Side-chain substitutions in a minibinder against a Lar family protein

We begin with a 92-residue minibinder that rests a helix, along with nearby loop and strand residues, against its target, a Lar family restriction alleviation protein from Clostridium symbiosum. All structures here are computer models, and all effects on binding are predicted from them rather than measured.

Target: MTQIIEVNNLKPCPFCGGEAELRTQENPFGHMTARITCKRCHCTSPILMEGHTVGFVGKPSRYVSLDECVKAAIERWNLRKGESA

Starting design: SNSNGLYVIPDVDITILDDGTTKIVNVFFMDLDGNKSKVKVVKKADGTITLDLYEVDPDTGDETFLRSRTMKLDTDSDDDLIMLAIMLYFNQ

Folding the sequences together gives this model.
Amino acid sequence: MTQIIEVNNLKPCPFCGGEAELRTQENPFGHMTARITCKRCHCTSPILMEGHTVGFVGKPSRYVSLDECVKAAIERWNLRKGESA
Amino acid sequence: SNSNGLYVIPDVDITILDDGTTKIVNVFFMDLDGNKSKVKVVKKADGTITLDLYEVDPDTGDETFLRSRTMKLDTDSDDDLIMLAIMLYFNQ
């Protein structure tokens, strides 16, 4: 199920200048995800996934909340090349 | 390593083979530097999904295989296949 969350401070799409939106969506594996997309050209940020990270010796698993994913997605979208804050 | 770069998915091409048992979805990507990629998603009727990532030469269209992922997933959703392609592209 895809949810669109209003975010007032997303920069315009770097490809077409269109309006961006935050999407949250359950992936096929049952984890919630967050990404930023352009409504016009469908440009997308990387997908950030809620859940336990893959752990191995020396890097144990940790839980990443959907809220953390949302914040990171917004930050990465707004911190893009060619624009100043 | 994986970056949080922004990419355009300019073209989603869905091809269904004649016997209706295999679905192929091609998802194309272009980054802000103009580098092109493609993920070819092949879903079989038994739920086997193979995703192959290629680098695409922008001048010739030549495809160079980079990596693959195979899974079994019971889905009828084209959106699920597109999301899986995006995940492979970002190495997730």

Along the binder's helix, Asp80, Leu84 and Met87 meet the target loop carrying Pro28 and Phe29, while Met83, Ile86 and Phe90 lie against the target stretch from Ser45 to Ile47. Binder Leu32 covers target Pro14 and Phe15. Each variant is compared with the best design so far, which we call the parent sequence.

1. F90Q replaces a helix phenylalanine that lies against target Ser45 and Pro46. Predicted binding is about unchanged, and we keep the parent sequence. The pose shifts and Gln90 hydrogen-bonds to the backbone of target Ile47, but binder Gln92 loses its hold on that residue, so gains and losses may cancel.

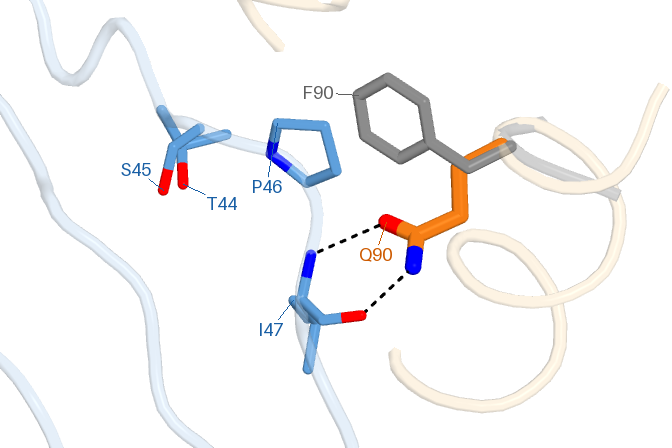
F90Q beside target Ser45, Pro46 and Ile47, with the old side chain gray, the new one orange and target residues blue. Only one of the repeated predictions is pictured each time, with dashes for its possible hydrogen bonds; the description keeps to bonds found in a majority of the models.

2. D31E+M87F changes a strand aspartate that grazes target Phe15 and the helix methionine on target Phe29. The pair underperforms in silico and is dropped. No reliable pose emerges, so we have no contacts to explain why.

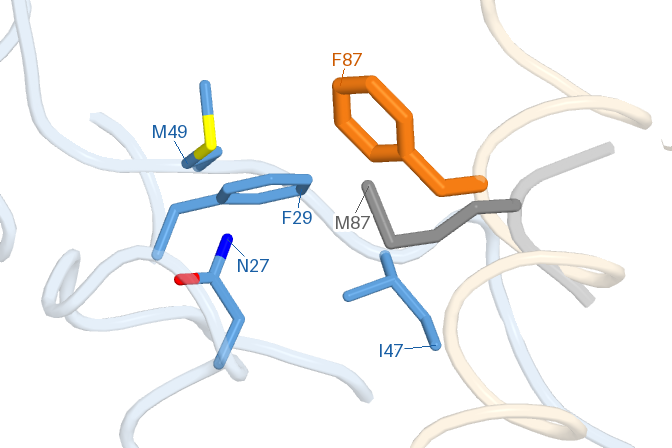
M87F with target Asn27, Phe29, Ile47 and Met49.

3. I9M+I86E replaces a loop isoleucine that brushes target Cys41 and a helix isoleucine resting on target Ile47. This is predicted to boost binding greatly, and it becomes the parent sequence. Glu86 still touches Ile47 and adds a salt bridge to target Arg35, while Met9 finds no lasting partner. Binder Asn4 also gains hydrogen bonds to target Arg76 and Leu79. Charge pairing is a likely contributor, although the substitutions are not tested separately.

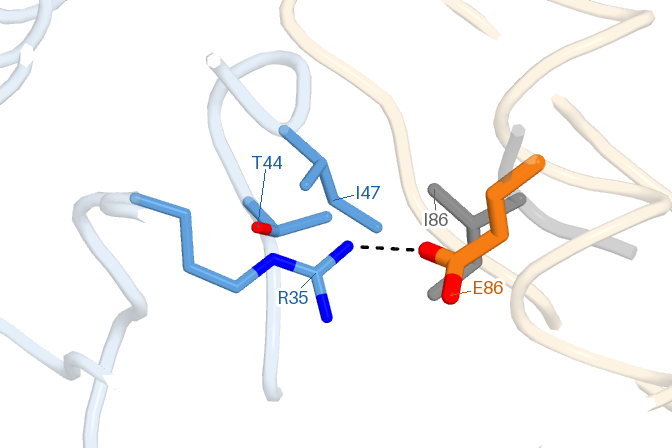
I86E with target Arg35, Thr44 and Ile47.

4. L6F enlarges a loop leucine nestled among target Pro14, Cys43, Ser45 and Trp77. The variant underperforms in silico, so leucine stays. The ring reaches target Pro46, Arg76 and Arg80 but leaves Cys43, and binder Tyr7 loses its hydrogen bond to target Arg35. The extra bulk may unsettle the loop.

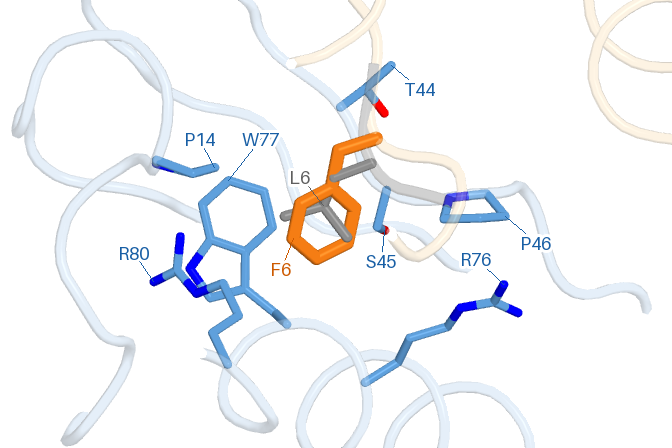
L6F among target Pro14, Ser45, Arg76, Trp77 and Arg80.

5. F90Y adds a hydroxyl to the ring sitting on target Pro46. The prediction hardly moves, and the parent sequence stands. Tyr90 hydrogen-bonds to target Arg76, a gain perhaps offset as binder Met87 leaves target Phe29 and binder Gln92 loses its bond to target Ile47.

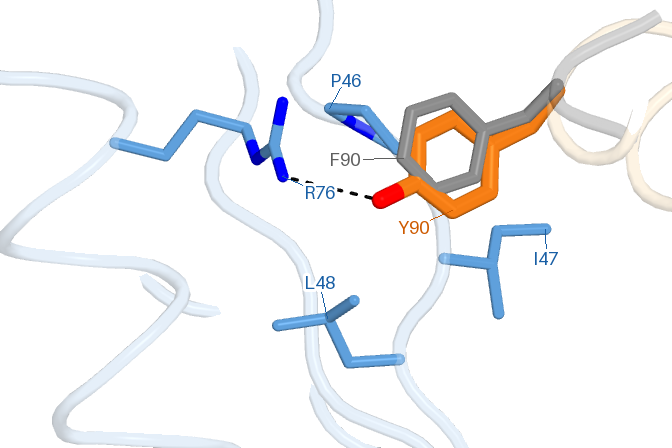
F90Y with target Pro46, Ile47 and Arg76.

6. D31S+E86I alters the aspartate near target Phe15 and the glutamate paired with target Arg35. Together they are predicted to diminish binding, and neither is kept. Ser31 remains peripheral and Ile86 touches target Ile47, but the salt bridge and binder Asn4's hydrogen bonds disappear. This fits a role for the charge at position 86.

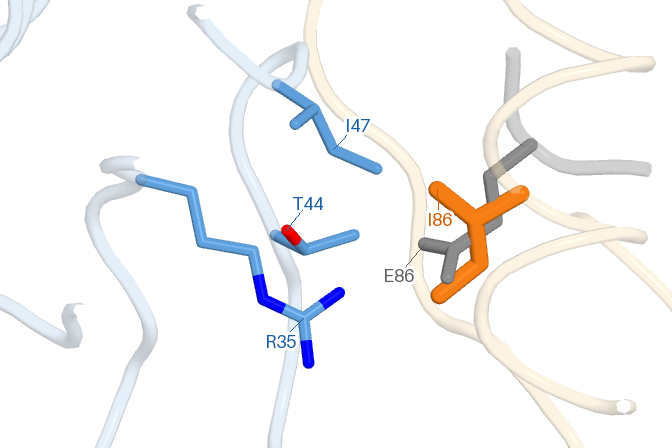
E86I with target Arg35, Thr44 and Ile47.

7. S1W+Y7M changes the terminal serine, which has no settled contact, and a loop tyrosine that hydrogen-bonds to target Arg35 and both leans on and pairs backbones with target Thr44. In silico the variant underperforms, and we set it aside. Trp1 reaches target Ser45 and Arg76, but Met7 keeps only the backbone pairing, and binder Asn4 loses its hydrogen bonds. The new packing apparently cannot repay those losses.

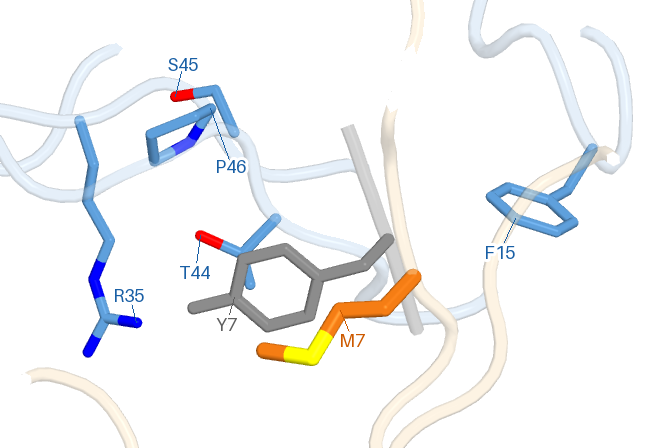
Y7M with target Phe15, Arg35 and Thr44.

8. M87L puts a branched side chain in place of the methionine touching target Phe29. It is predicted to diminish binding, so methionine remains. Leu87 contacts target Ile47 instead. Methionine's reach and flexibility may fit better, though the Phe29 contact alone is a weak explanation, since variant 5 loses it without a net penalty.

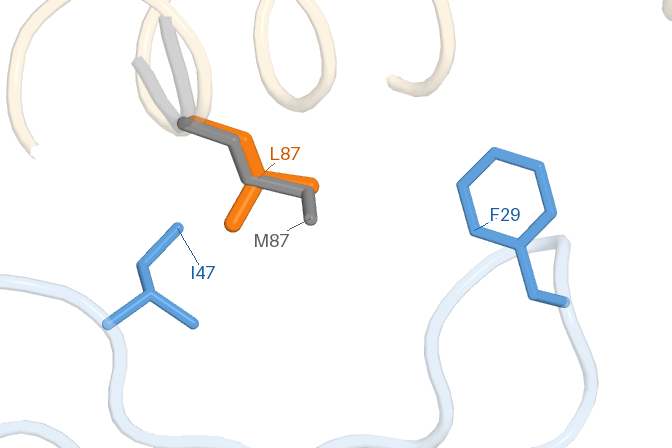
M87L with target Phe29 and Ile47.

9. S1Q lengthens the binder's first residue, which has no regular partner on the target. This underperforms in silico and is not kept. Gln1 is equally unattached, and the contacts leave the result unexplained.

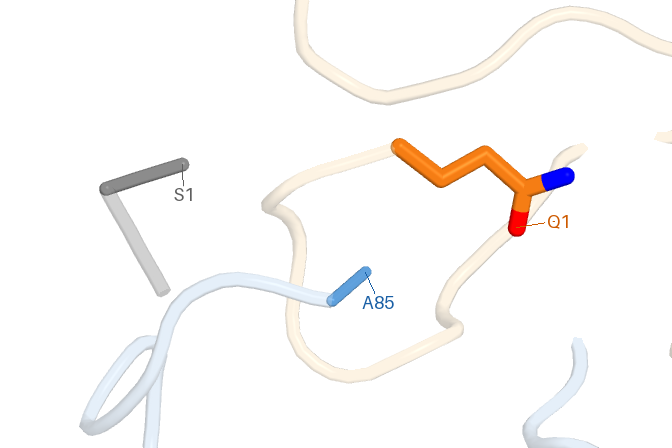
S1Q with target Ala85, the old binder superimposed on the new pose.

10. D80E extends the helix aspartate beside target Pro28 by one carbon. The substitution is predicted to diminish binding, and we retain aspartate. Glu80 still meets Pro28, but binder Asn4 loses its bonds to target Arg76 and Leu79. With charge preserved, the added length may subtly change how the binder sits.

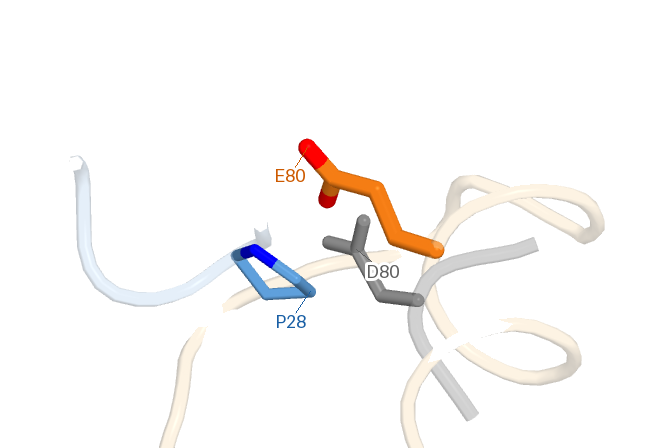
D80E with target Pro28.

11. D80N+E86N neutralizes both the aspartate on target Pro28 and the glutamate bridging to target Arg35. The variant underperforms by a wide margin in silico and is discarded. Both asparagines keep their packing partners, but the salt bridge goes, as does binder Tyr7's bond to Arg35. Releasing that arginine is a plausible cause, though D80N may share the blame.

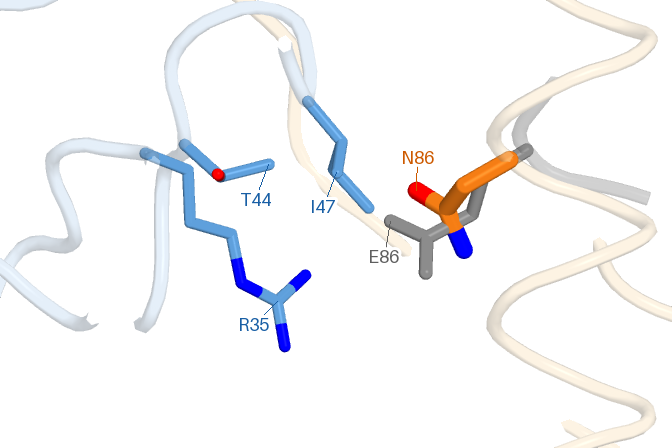
E86N with target Arg35, Thr44 and Ile47.

12. F90Q is now made in the parent sequence carrying Met9 and Glu86, where Phe90 touches only target Pro46. It outperforms in silico and gives us a new parent sequence. Gln90 lies against target Pro46 and Ile47 and takes over binder Gln92's hydrogen bond to the Ile47 backbone, while binder Met87 leaves target Phe29. An amide plausibly suits this accessible backbone. Gln90 makes the same contacts in variant 1, however, so its benefit seems to depend on the surrounding sequence.

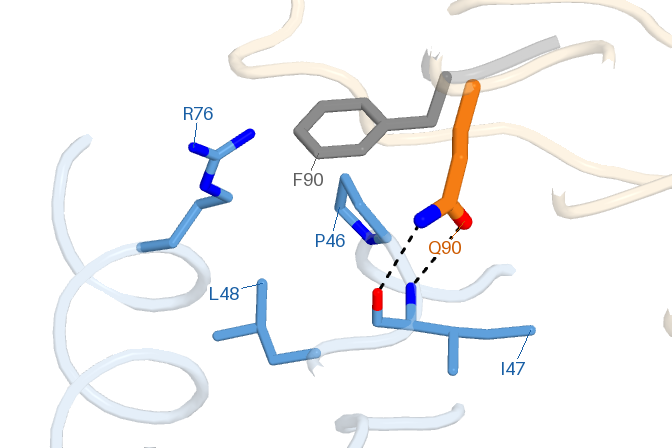
F90Q with target Pro46, Ile47, Leu48 and Arg76.

13. N4W+Y7N replaces the loop asparagine bonded to target Arg76 and Leu79, and the tyrosine holding target Arg35 and Thr44. The pair is predicted to diminish binding sharply, and we leave it behind. In a shifted pose, Trp4 lies on target Pro46, Asn7 only skims the surface, and binder Val8 leaves target Cys43. The loop appears to have lost its anchors.

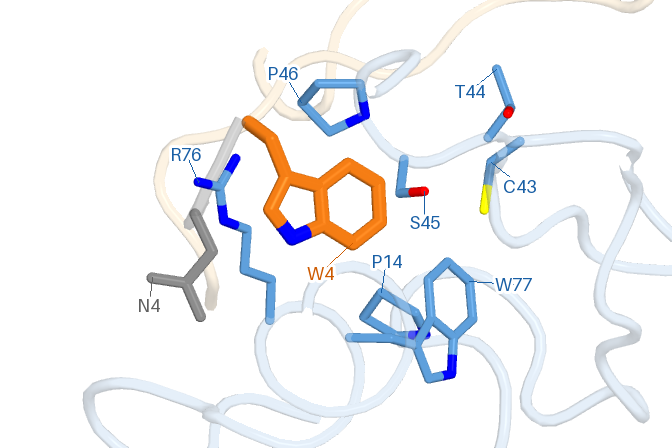
N4W with target Pro46, Arg76 and Trp77.

14. Y7H changes only the tyrosine that engages target Arg35 and Thr44. Histidine underperforms in silico, so tyrosine stays. His7 preserves the packing and backbone pairing with Thr44 but lacks the bond to Arg35, suggesting that the reach of tyrosine's hydroxyl is useful.

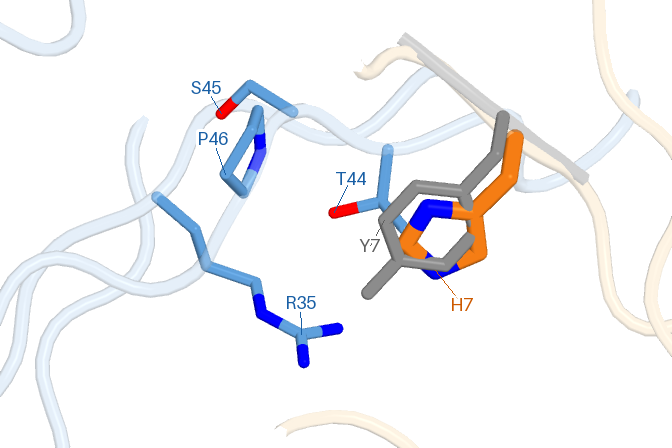
Y7H with target Arg35 and Thr44.

15. Y7I+D31Y replaces that same tyrosine on target Arg35 and Thr44, plus the aspartate at the edge of target Phe15. In silico this underperforms heavily, and the parent sequence is unchanged. Tyr31 stays marginal, but Ile7 takes over target Pro14 and Cys43 from binder Leu6, and binder Val8 now pairs with Thr44. The loop seems to slip by one residue into a less favorable alignment.

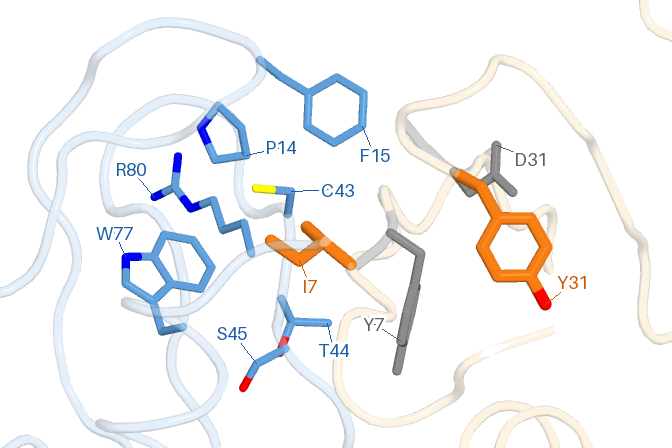
Y7I+D31Y with target Pro14, Phe15, Cys43, Thr44 and Trp77.

16. L6F, now alongside Gln90, replaces the leucine among target Pro14, Cys43, Ser45 and Trp77. Predicted binding stays about level, and we keep leucine. Phe6 trades Cys43 for target Arg76 and Arg80, and binder Tyr7 again loses its bond to target Arg35. The new packing may compensate here, though the contacts do not show why it falls short in variant 4.

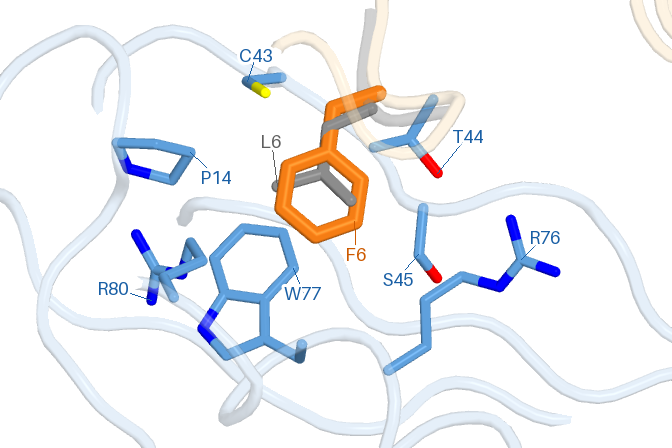
L6F with target Pro14, Cys43, Arg76, Trp77 and Arg80.

17. G5D+L32D places acids at a loop glycine just touching target Thr44 and Pro46 and at the leucine covering target Pro14 and Phe15. The combination is predicted to diminish binding greatly and is dropped. The model gives no dependable pose. A charge against that nonpolar patch could be costly, as could losing glycine's flexibility.

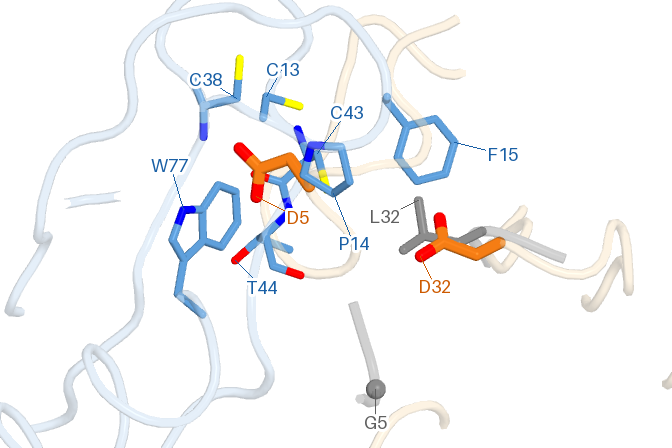
G5D+L32D overlaid on the earlier design's pose, with target Pro14, Phe15 and Thr44.

18. L32W+L84P changes the loop leucine on target Pro14 and Phe15 and the helix leucine on target Phe29. The variant strongly underperforms in silico and is not carried forward. Trp32 keeps the same partners, while Pro84 makes no sustained contact and binder Met83 leaves target Gln25. Proline may distort the helix, although we cannot clear the tryptophan.

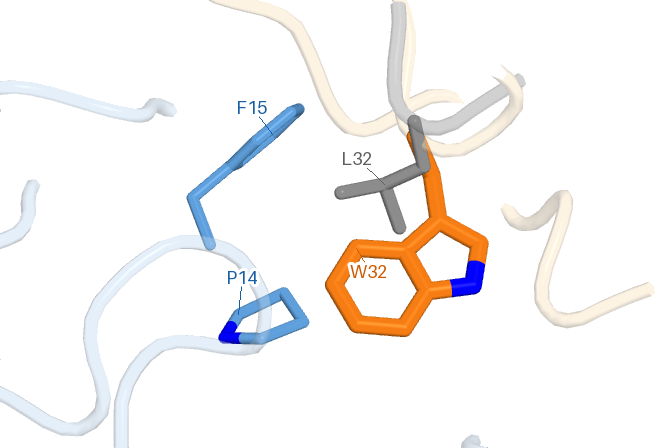
L32W with target Pro14 and Phe15.

The best design overall is variant 12, which carries I9M+I86E+F90Q. It far outperforms the start in silico, and its interface is modelled with confidence.

Final design: SNSNGLYVMPDVDITILDDGTTKIVNVFFMDLDGNKSKVKVVKKADGTITLDLYEVDPDTGDETFLRSRTMKLDTDSDDDLIMLAEMLYQNQ

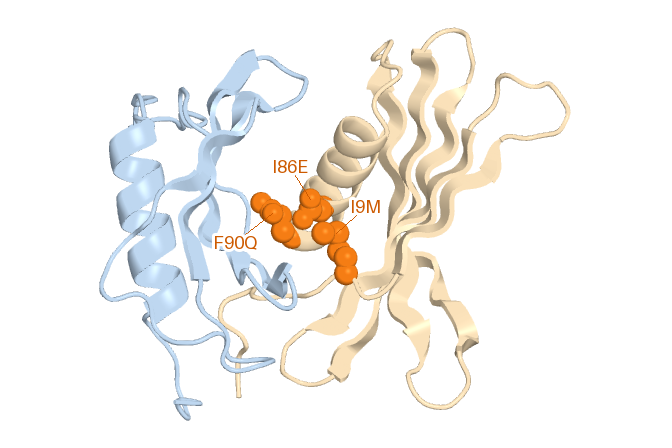
The whole final complex, with the target pale blue, the binder pale orange and side chains that differ from the start as orange spheres.

So what does this target want? On the binder's helix, the predictions favor side chains that both pack and make a polar contact: glutamate at 86 facing target Arg35 and, in that setting, glutamine at 90 facing the backbone of target Ile47. They also favor keeping the short Asp80 and flexible Met87, with nonpolar Met83 and Leu84 completing that face. Met9 comes along without a clear role.

In the binder's loops, the predictions favor Asn4 bonded to target Arg76 and Leu79, Tyr7 spanning target Arg35 and Thr44, and nonpolar Leu6, Val8 and Leu32 over the target patch around Pro14, Phe15 and Cys43. A larger ring at position 6 brings no gain. They argue against replacing Tyr7 and, on the evidence of paired substitutions only, against removing the charge at 86, adding acids at 5 and 32, or putting proline in the helix.